The target is toxin RelE2 from Alphaproteobacteria, possibly one domain of the full protein. Its site is mostly helical, with one strand residue at the edge. The binder is an antibody Fv. Every structure and outcome here is computed, and nothing has been measured.

Target: MITWSEAARDSFNGHLEYIVPRSPTGARKIVEAIMEAVDSLEETPFIGRPGRWVDTRELVVAKYPYIVAYRIAKNVVEILYVHHTRQQWPDAGDQLR

Starting design: VH: EVQLQQSGPELVKPGASVKMSCKASGYTSKYYIMNWVKQSHGKSLEWIGRIIPRRGDTFYNQKFKGKATLTVDKSSRTAHMELRSLTSADSALYFCVRLEVYLYTLFEYWGQGTTVTVSS VL: DILLTQSPAILSVSPGERVSFSCRASQSVDSILHWYQQRTNGSPRLVIKYESKRASGIPSRFSGSGSGTDFTLSINSVESEDIADYYCQQSEDETPTFGGGTKLEIK

The predicted pose of the binder on its target:
């Protein structure tokens, strides 16, 4: 089961809000790539590398400069943040609540 | 569901300005893009521009630069478009079109339109 | 800007007939071409998104196809409620454009 934290929703929506008016085609492709990566975590939750935040993992999105930060607890994959690789990571306290 | 209510018809003189509004009701996301579309003579559709309220970014069709100004009052969830230096060519039906960003999905909502009539 | 040319300007058909609307782009549209229906005194309503996907609440008699520069909206069996103007719209680049529209009439 995959769930999305508030920070994950906010980061993803923020990326889309920026991209859509500048490149609607790019936005469609990036959404597809991110969702494909997130969906793969249901069957293979440990495919991501150990994350920079304690007890988290990171999945690099193929072909695009995005990383999905997530954690695994009690058979639930929780998406914690959608990171653009050219941006600074937020502090762990805000994301791990 | 989001519903968009636009301000009523405007009858104006050449050279004047008009400012119309578009207010959202119902559940909405703070992540949205407001677009405006002109429909001339009931057929031709032209994109005027868009505004991203959270960022303050505006984007205009080159045809409408200097003609249209887009603003948003986030506290009242009301978007505005001002048209200046009106001529008979500006007589048209004007729609607001709200694109809501929710998670990874986009939802499109159209207002009912505001008729602007420019008469001498 | 990408010019969208819709043809014909008017389609007159009998109830139950299949009808097809044509939209041709002046250059390739890769990902984002939509179709709208506008009834008299109404707002445009999305019927087909992303070339071929029906929008929520749109009857199965509506379908879309095409790629590149040539796109088609089809209604398999026209009903009287389908009387409207139909527009294609692209968002391939940052300036969306609309076709000139095709009016559907029932004989």
């Amino acid at each position: 089961m995959i769930t999305w934290s508030e920070a994950a929703r906010d980061s993803f929506n923020g990326h889309l809000e920026y991209i859509v008016p500048r490149s609607p085609t790019g936005a469609r492709k990036i959404v597809e790539a991110i969702m494909e990566a997130v969906d793969s975590l249901e069957e293979t939750p440990f495919i991501g590398r150990p994350g920079r935040w304690v007890d988290t993992r990171e999945l690099v999105v193929a072909k695009y400069p995005y990383i999905v930060a997530y954690r695994i607890a009690k058979n639930v994959v929780e998406i914690l943040y959608v990171h653009h690789t050219r941006q600074q990571w937020p502090d762990a306290g805000d994301q791990l609540r | 569901e989001v519903q968009l209510q636009q301000s009523g018809p405007e009858l104006v003189k050449p050279g004047a300005s008009v400012k119309m509004s578009c207010k959202a009701s119902g559940y909405t996301s703070k992540y949205y893009i407001m677009n405006w579309v002109k429909q001339s003579h009931g057929k031709s559709l032209e994109w005027i521009g868009r505004i991203i309220p959270r960022r303050g970014d505006t984007f205009y069709n080159q045809k409408f630069k200097g003609k249209a100004t887009l603003t948003v009052d986030k506290s009242s969830r009301t978007a505005h478009m001002e048209l200046r230096s009106l001529t008979s060519a500006d007589s048209a039906l004007y729609f607001c079109v709200r694109l809501e960003v929710y998670l990874y999905t986009l939802f499109e909502y159209w207002g009912q339109g505001t008729t602007v009539t420019v008469s001498s | 800007d990408i010019l969208l040319t819709q043809s014909p300007a008017i389609l007159s058909v009998s109830p139950g007939e299949r009808v097809s609307f044509s939209c041709r782009a002046s250059q390739s549209v890769d990902s984002i071409l939509h179709w709208y229906q506008q009834r008299t005194n109404g707002s445009p309503r999305l019927v087909i998104k992303y070339e071929s996907k029906r929008a929520s609440g749109i009857p199965s008699r509506f379908s879309g196809s095409g790629s590149g520069t040539d796109f088609t909206l089809s209604i398999n069996s026209v009903e009287s409620e389908d009387i409207a103007d139909y527009y294609c719209q692209q968002s391939e680049d940052e300036t969306p454009t609309f076709g000139g529209g095709t009016k559907l009439e029932i004989k």

Numbering is sequential along each chain. Binder residues carry VH or VL, and bare residues are the target's. The starting VH loops lie along the stretch from R9 to R22 and reach M35, while VL covers P24, T25 and R28. Each mutant is built on the incumbent, the best design so far, and judged against it.

From what the model says, VH R50F/F59G likely enhances binding. In CDR-H2, VH F50 still rests against P21 but lacks the arginine's hydrogen bond to its backbone, and VH G59 gives up the ring's contact with P21 and R22. Elsewhere, VH L103 reaches W4 and VH L106 reaches V20. The edited positions only lose contacts, so the gain may come from the loops settling differently. Both swaps carry forward.

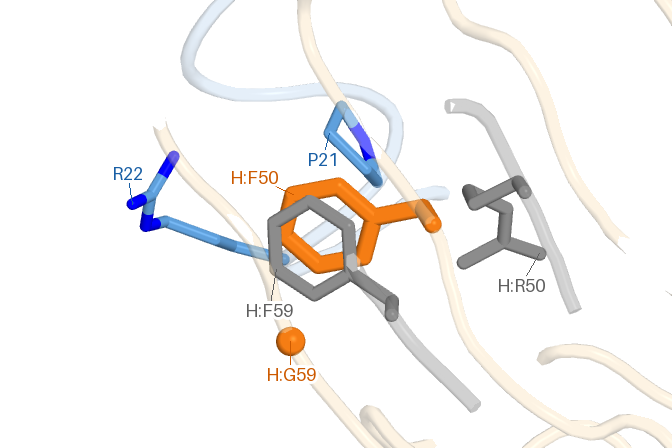
VH R50F/F59G near P21 and R22, with old side chains gray, new ones orange and target residues blue. Here and below, any dashes link polar atoms that lie close in one sampled model; the description keeps to bonds found in a majority of the models.

Should VH L103D/Y104F be made, predicted recognition of the target improves. VH L103 in CDR-H3 lay against W4 and R9, and the aspartate instead forms a salt bridge with R9. VH F104 moves from the tyrosine's place by V31 and M35 to lie among W4, R9, F12 and N13, taking over the backbone hydrogen bond to N13. A plausible reading is that the acid answers the arginine's charge while the ring covers the aromatic patch. The pair joins the incumbent.

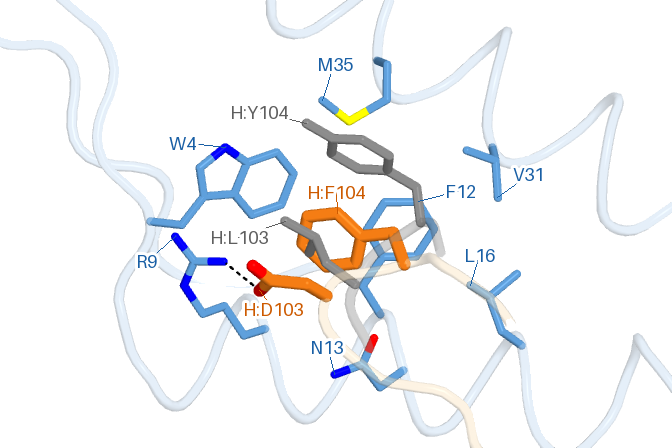
VH L103D/Y104F with W4, R9, F12, N13, V31 and M35.

Computed against the incumbent, VH D57E/V101P is strongly negative for binding. VH E57 keeps the salt bridge to R22. The valine lay against N13 and L16, whereas VH P101 only grazes N13, and VH Y31 loses its hydrogen bond to the D10 backbone. Proline restricts the main chain and may distort CDR-H3.

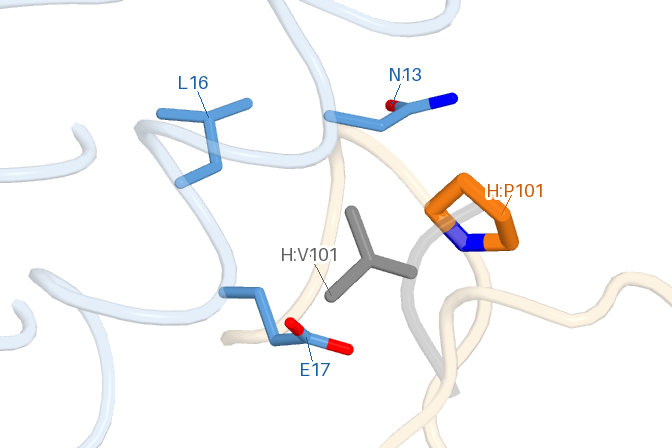
VH V101P beside N13, L16 and E17.

For VH Y31Q/R54K/Y102F/F104Y, the predicted call is much worse. VH Q31 in CDR-H1 keeps the bond to the D10 backbone but covers less of the helix, and VH K54 touches E17 without the arginine's salt bridge. VH Y104 holds F12 and meets M35 but leaves W4 and R9. VH F102 merely brushes N13, from a position that had no lasting contact. Several anchors loosen together, so the blame cannot be assigned.

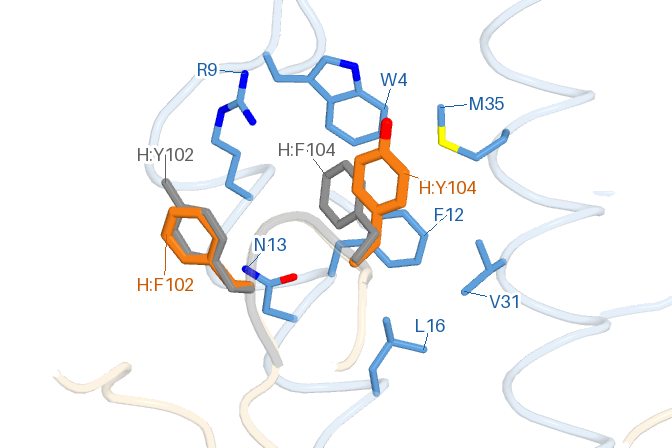
VH F104Y/Y102F with W4, R9, F12, N13 and M35.

The VH R54K/D57S/D103G plus VL D30W variant is likely to bind far less avidly than the incumbent. VH K54 hardly reaches E17, VH S57 reduces the salt bridge with R22 to a hydrogen bond, and VH G103 has nothing to offer R9. VL W30 drops the aspartate's pairing with K29 and finds no replacement. Losing charge pairs across the site is the likely cost.

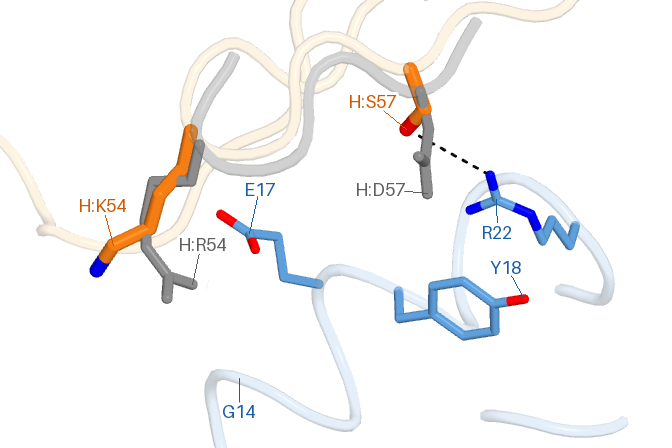
VH R54K/D57S near E17, Y18 and R22.

The modelled effect of VL I32T/Y50W on binding is neutral. VL T32 in CDR-L1 keeps T25 but releases P24. In CDR-L2, where the tyrosine had no lasting contact in the incumbent, the larger VL W50 spreads over P24, T25 and R28. The gain and loss may cancel, and the incumbent stays.

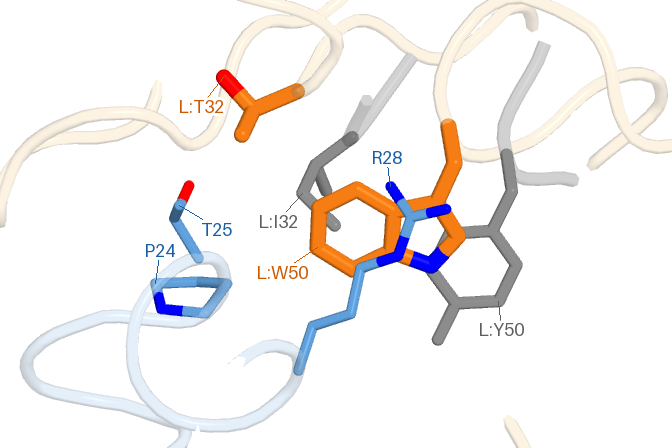
VL I32T/Y50W with P24, T25 and R28.

Going by the model, VH I52R/D57G/Y102K plus VL S31A likely diminishes binding sharply. The complex cannot be placed reliably, so the new contacts are unknown. VH I52 lay against E17 and P21 and VH D57 paired with R22, while the other positions did little. Adding positive charge and removing an acid near R22 could be the trouble.

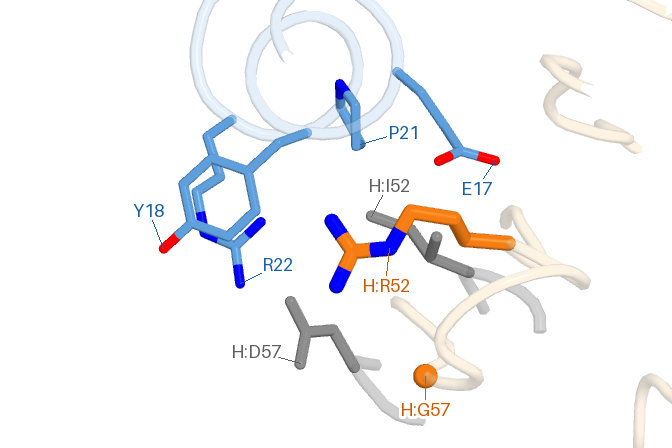
VH I52R/D57G near E17, P21 and R22.

Should VH F104Y plus VL S91T be made, recognition is expected to deteriorate badly. VH Y104 keeps none of the phenylalanine's hold on W4, R9, F12 and N13, and VL T91 in CDR-L3 only skims P24, which the serine sat against. VH Y31 also loses G14 and E17. The added hydroxyl may fit the aromatic patch poorly, though the VL swap could share the blame.

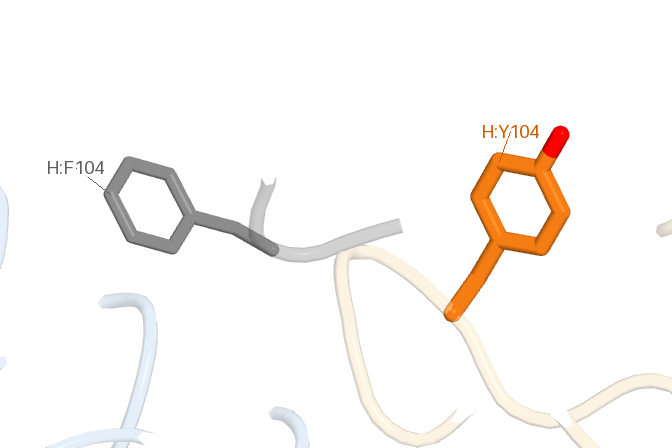
VH F104Y with the old binder laid onto the new pose and no target residue close enough to draw.

VH K30L/Y31F/Y102F/D103E, computed against the incumbent, comes out heavily negative. VH position 30 is marginal with either side chain. VH F31 stays on D10, N13 and G14 but loses E17 and the hydrogen bond to D10. VH E103 fails to pair with R9, suggesting that the acid's length matters as well as its charge. A new contact between VH F102 and F12 does not compensate.

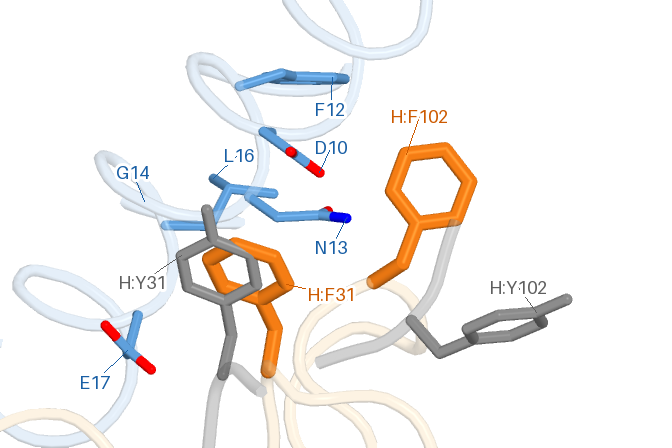
VH Y31F/Y102F with D10, F12, N13, G14 and E17.

On VH F104L plus VL S91Y, the model's call is worse. VH L104 leaves the W4 and F12 patch for L16, R28 and V31, and VH D103 loses its bridge to R9. VL Y91 touches P24 as the serine did. The tip of CDR-H3 appears to have slipped from its seat.

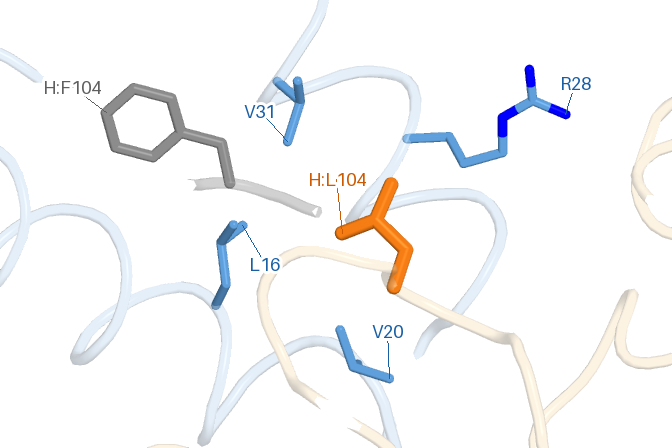
VH F104L with L16, V20, R28 and V31, the old binder laid onto the new pose.

The VH D57E/F104L variant probably binds less avidly than the incumbent, according to the prediction. VH E57 again pairs with R22. This time VH L104 stays by W4 and F12 and keeps the backbone bond to N13, but no longer presses against R9 or N13. Leucine may fill this spot less completely than a flat ring does.

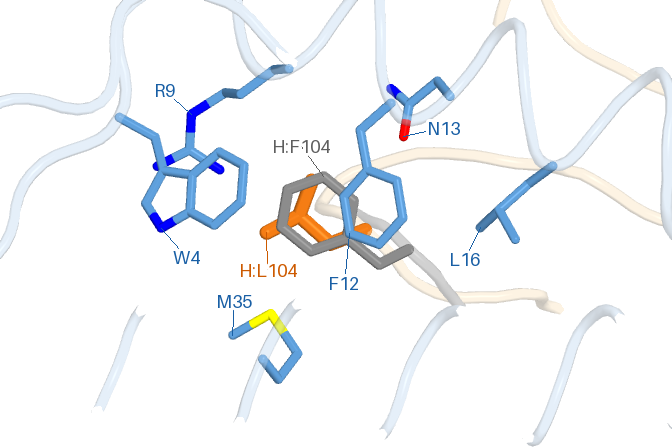
VH F104L beside W4, R9, F12 and N13.

The effect of VH Y31T/F50P plus VL D30L/I32L on predicted binding is severely negative, and no trustworthy arrangement emerges. The swaps remove the VH Y31 ring from the helix and the VL D30 charge from K29, and alter the side chains on P21, P24 and T25. Proline at VH position 50 may also disturb the base of CDR-H2.

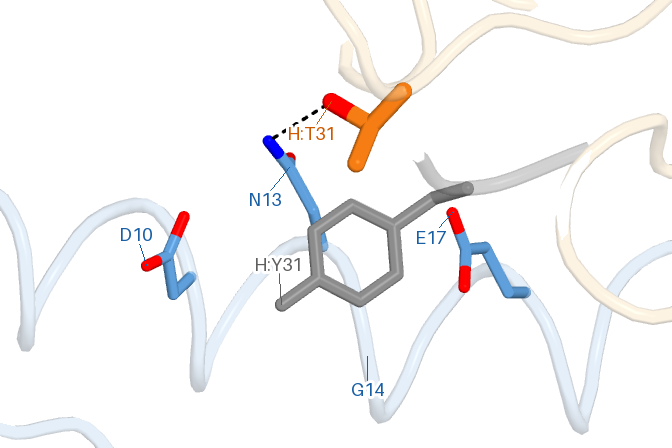
VH Y31T near D10, N13, G14 and E17.

As the model has it, VH Y31N/I52Q/L106M plus VL S91D likely diminishes binding. VH Q52 keeps P21 and adds hydrogen bonds to E17 and R22, but VH R54 loses its bridge to E17. VH N31 retains only E17 from the tyrosine's broad footprint. VH M106 and VL D91 preserve the contacts with V20 and P24. The new hydrogen bonds seem not to repay the lost ring and charge pair.

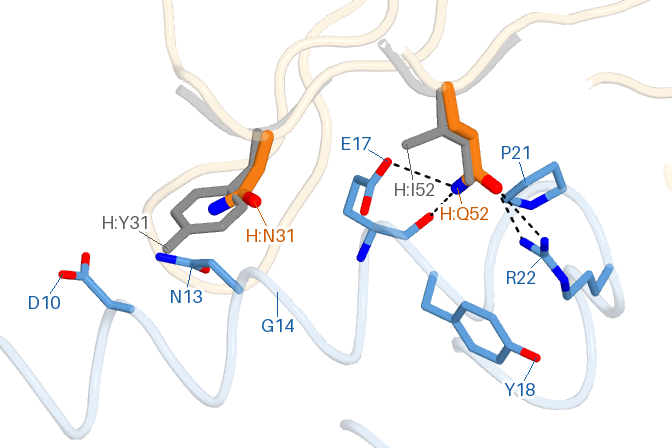
VH Y31N/I52Q with D10, N13, G14, E17, P21 and R22.

With VH I52F plus VL S31A in place, modelled recognition deteriorates. VH F52 adds V20 to the isoleucine's E17 and P21, but the binder shifts, VH I33 loses V20 and P21, and VH Y31 loses its backbone bond to D10. VL A31 gives up only a faint touch on R28. The bulkier ring probably displaces its neighbours.

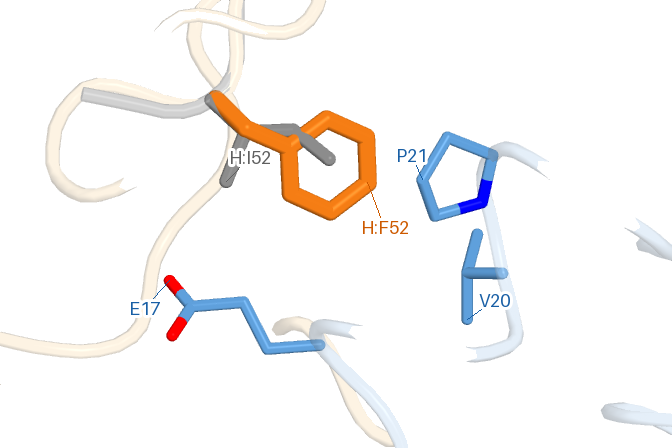
VH I52F with E17, V20 and P21, the old binder laid onto the new pose.

Set against the incumbent, VH Y31Q/R54Y/R55Y plus VL S91L computes as strongly negative, with no dependable docking to inspect. The old side chains covered D10 through Y18, along with P24. Tyrosines cannot supply the positive charge that faced E17, which may contribute alongside the loss of the VH Y31 ring.

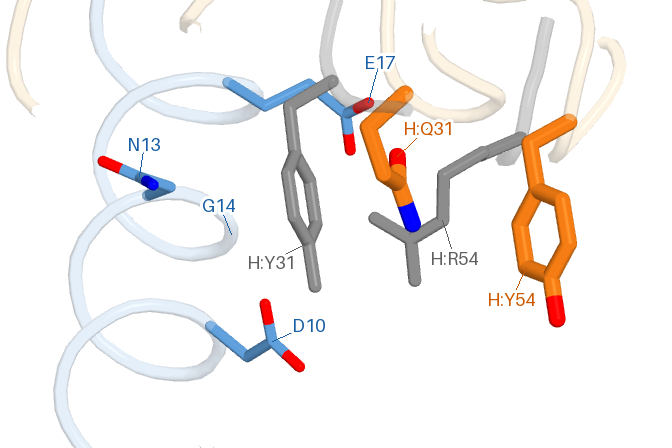
VH Y31Q/R54Y near D10, N13, G14 and E17, the variant laid onto the earlier design's pose.

For VH F50R/V101I plus VL I32T/Y50W, the predicted call is better. VH I101 keeps N13 and L16, and its extra carbon reaches E17. The restored VH R50 lies on P21 despite the like charge of R22 nearby, and VH R55 gains a hydrogen bond to the G14 backbone. VL T32 again releases P24 as VL W50 covers P24, T25 and R28. That VL pair was neutral alone, which points to the VH swaps or to the combination. All four carry forward.

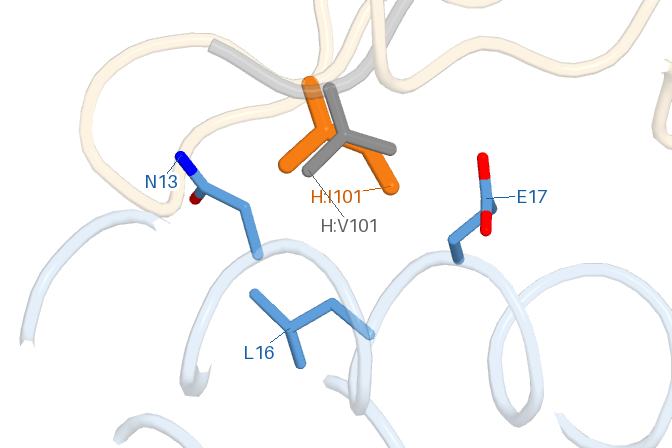
VH V101I beside N13, L16 and E17.

The VH D57E plus VL T32R variant is expected to bind less avidly than the incumbent. VH E57 keeps the bridge to R22, and VL R32 stays on T25 and adds a hydrogen bond to it. Only the touch of VL E94 on R22 is lost, so the contacts do not readily explain the decline.

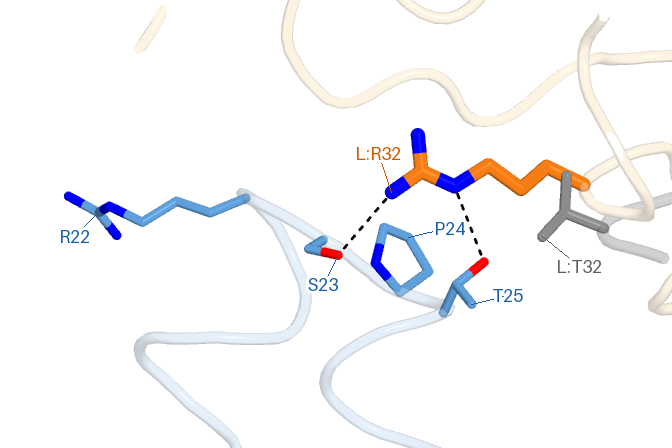
VL T32R near R22, S23, P24 and T25.

The computed effect of VH D103E/L106S on binding is steeply negative. Glutamate again misses R9, and the small, polar VH S106 leaves V20, which the leucine covered. VH I101 loses N13 and VH Y31 loses G14, suggesting that the grip on the helix loosens more widely.

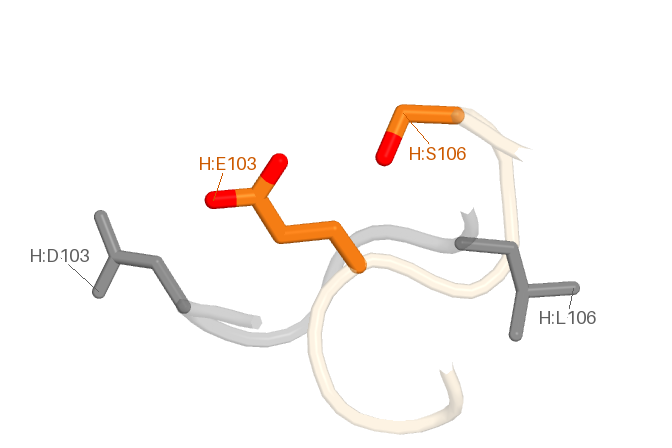
VH D103E/L106S with the old binder laid onto the new pose and no target residue close enough to draw.

The best design overall carries VH F59G/V101I/L103D/Y104F and VL I32T/Y50W, with VH R50 back as it began. It is predicted to bind far better than the start, and its modelled interface is confident.

Final design: VH: EVQLQQSGPELVKPGASVKMSCKASGYTSKYYIMNWVKQSHGKSLEWIGRIIPRRGDTGYNQKFKGKATLTVDKSSRTAHMELRSLTSADSALYFCVRLEIYDFTLFEYWGQGTTVTVSS VL: DILLTQSPAILSVSPGERVSFSCRASQSVDSTLHWYQQRTNGSPRLVIKWESKRASGIPSRFSGSGSGTDFTLSINSVESEDIADYYCQQSEDETPTFGGGTKLEIK

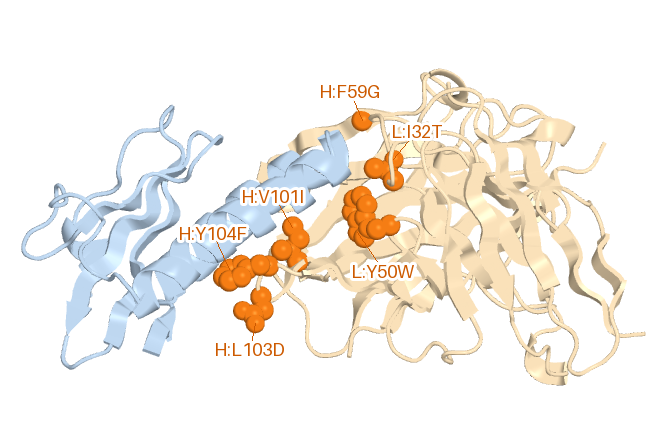
The whole final complex, with the target pale blue, the binder pale orange and side chains that differ from the start as orange spheres.

The predictions favor a CDR-H3 with a short acid at VH D103 for R9 and a plain aromatic ring at VH F104 for W4, F12 and N13. Aliphatic side chains complete the loop, with VH I101 on N13, L16 and E17 and VH L106 on V20. They also favor VH Y31 along the helix from D10 to E17, compact VH I33 and VH I52 around P21, arginines at VH R54 and VH R55 facing E17, and VH D57 facing R22. VL T32, VL W50 and a small VL S91 cover P24, T25 and R28, though the first two bring no predicted gain on their own.

The predictions disfavor replacing VH Y31, VH I52, VH R54 or VL S91, lengthening or removing the acids at VH D57 and VH D103, putting tyrosine or leucine in place of VH F104, and introducing proline at VH positions 50 or 101. Conservative swaps and added contacts are no guarantee of a predicted gain. Every mutant combines swaps, so these preferences are inferred from recurring patterns, and none isolates a single residue.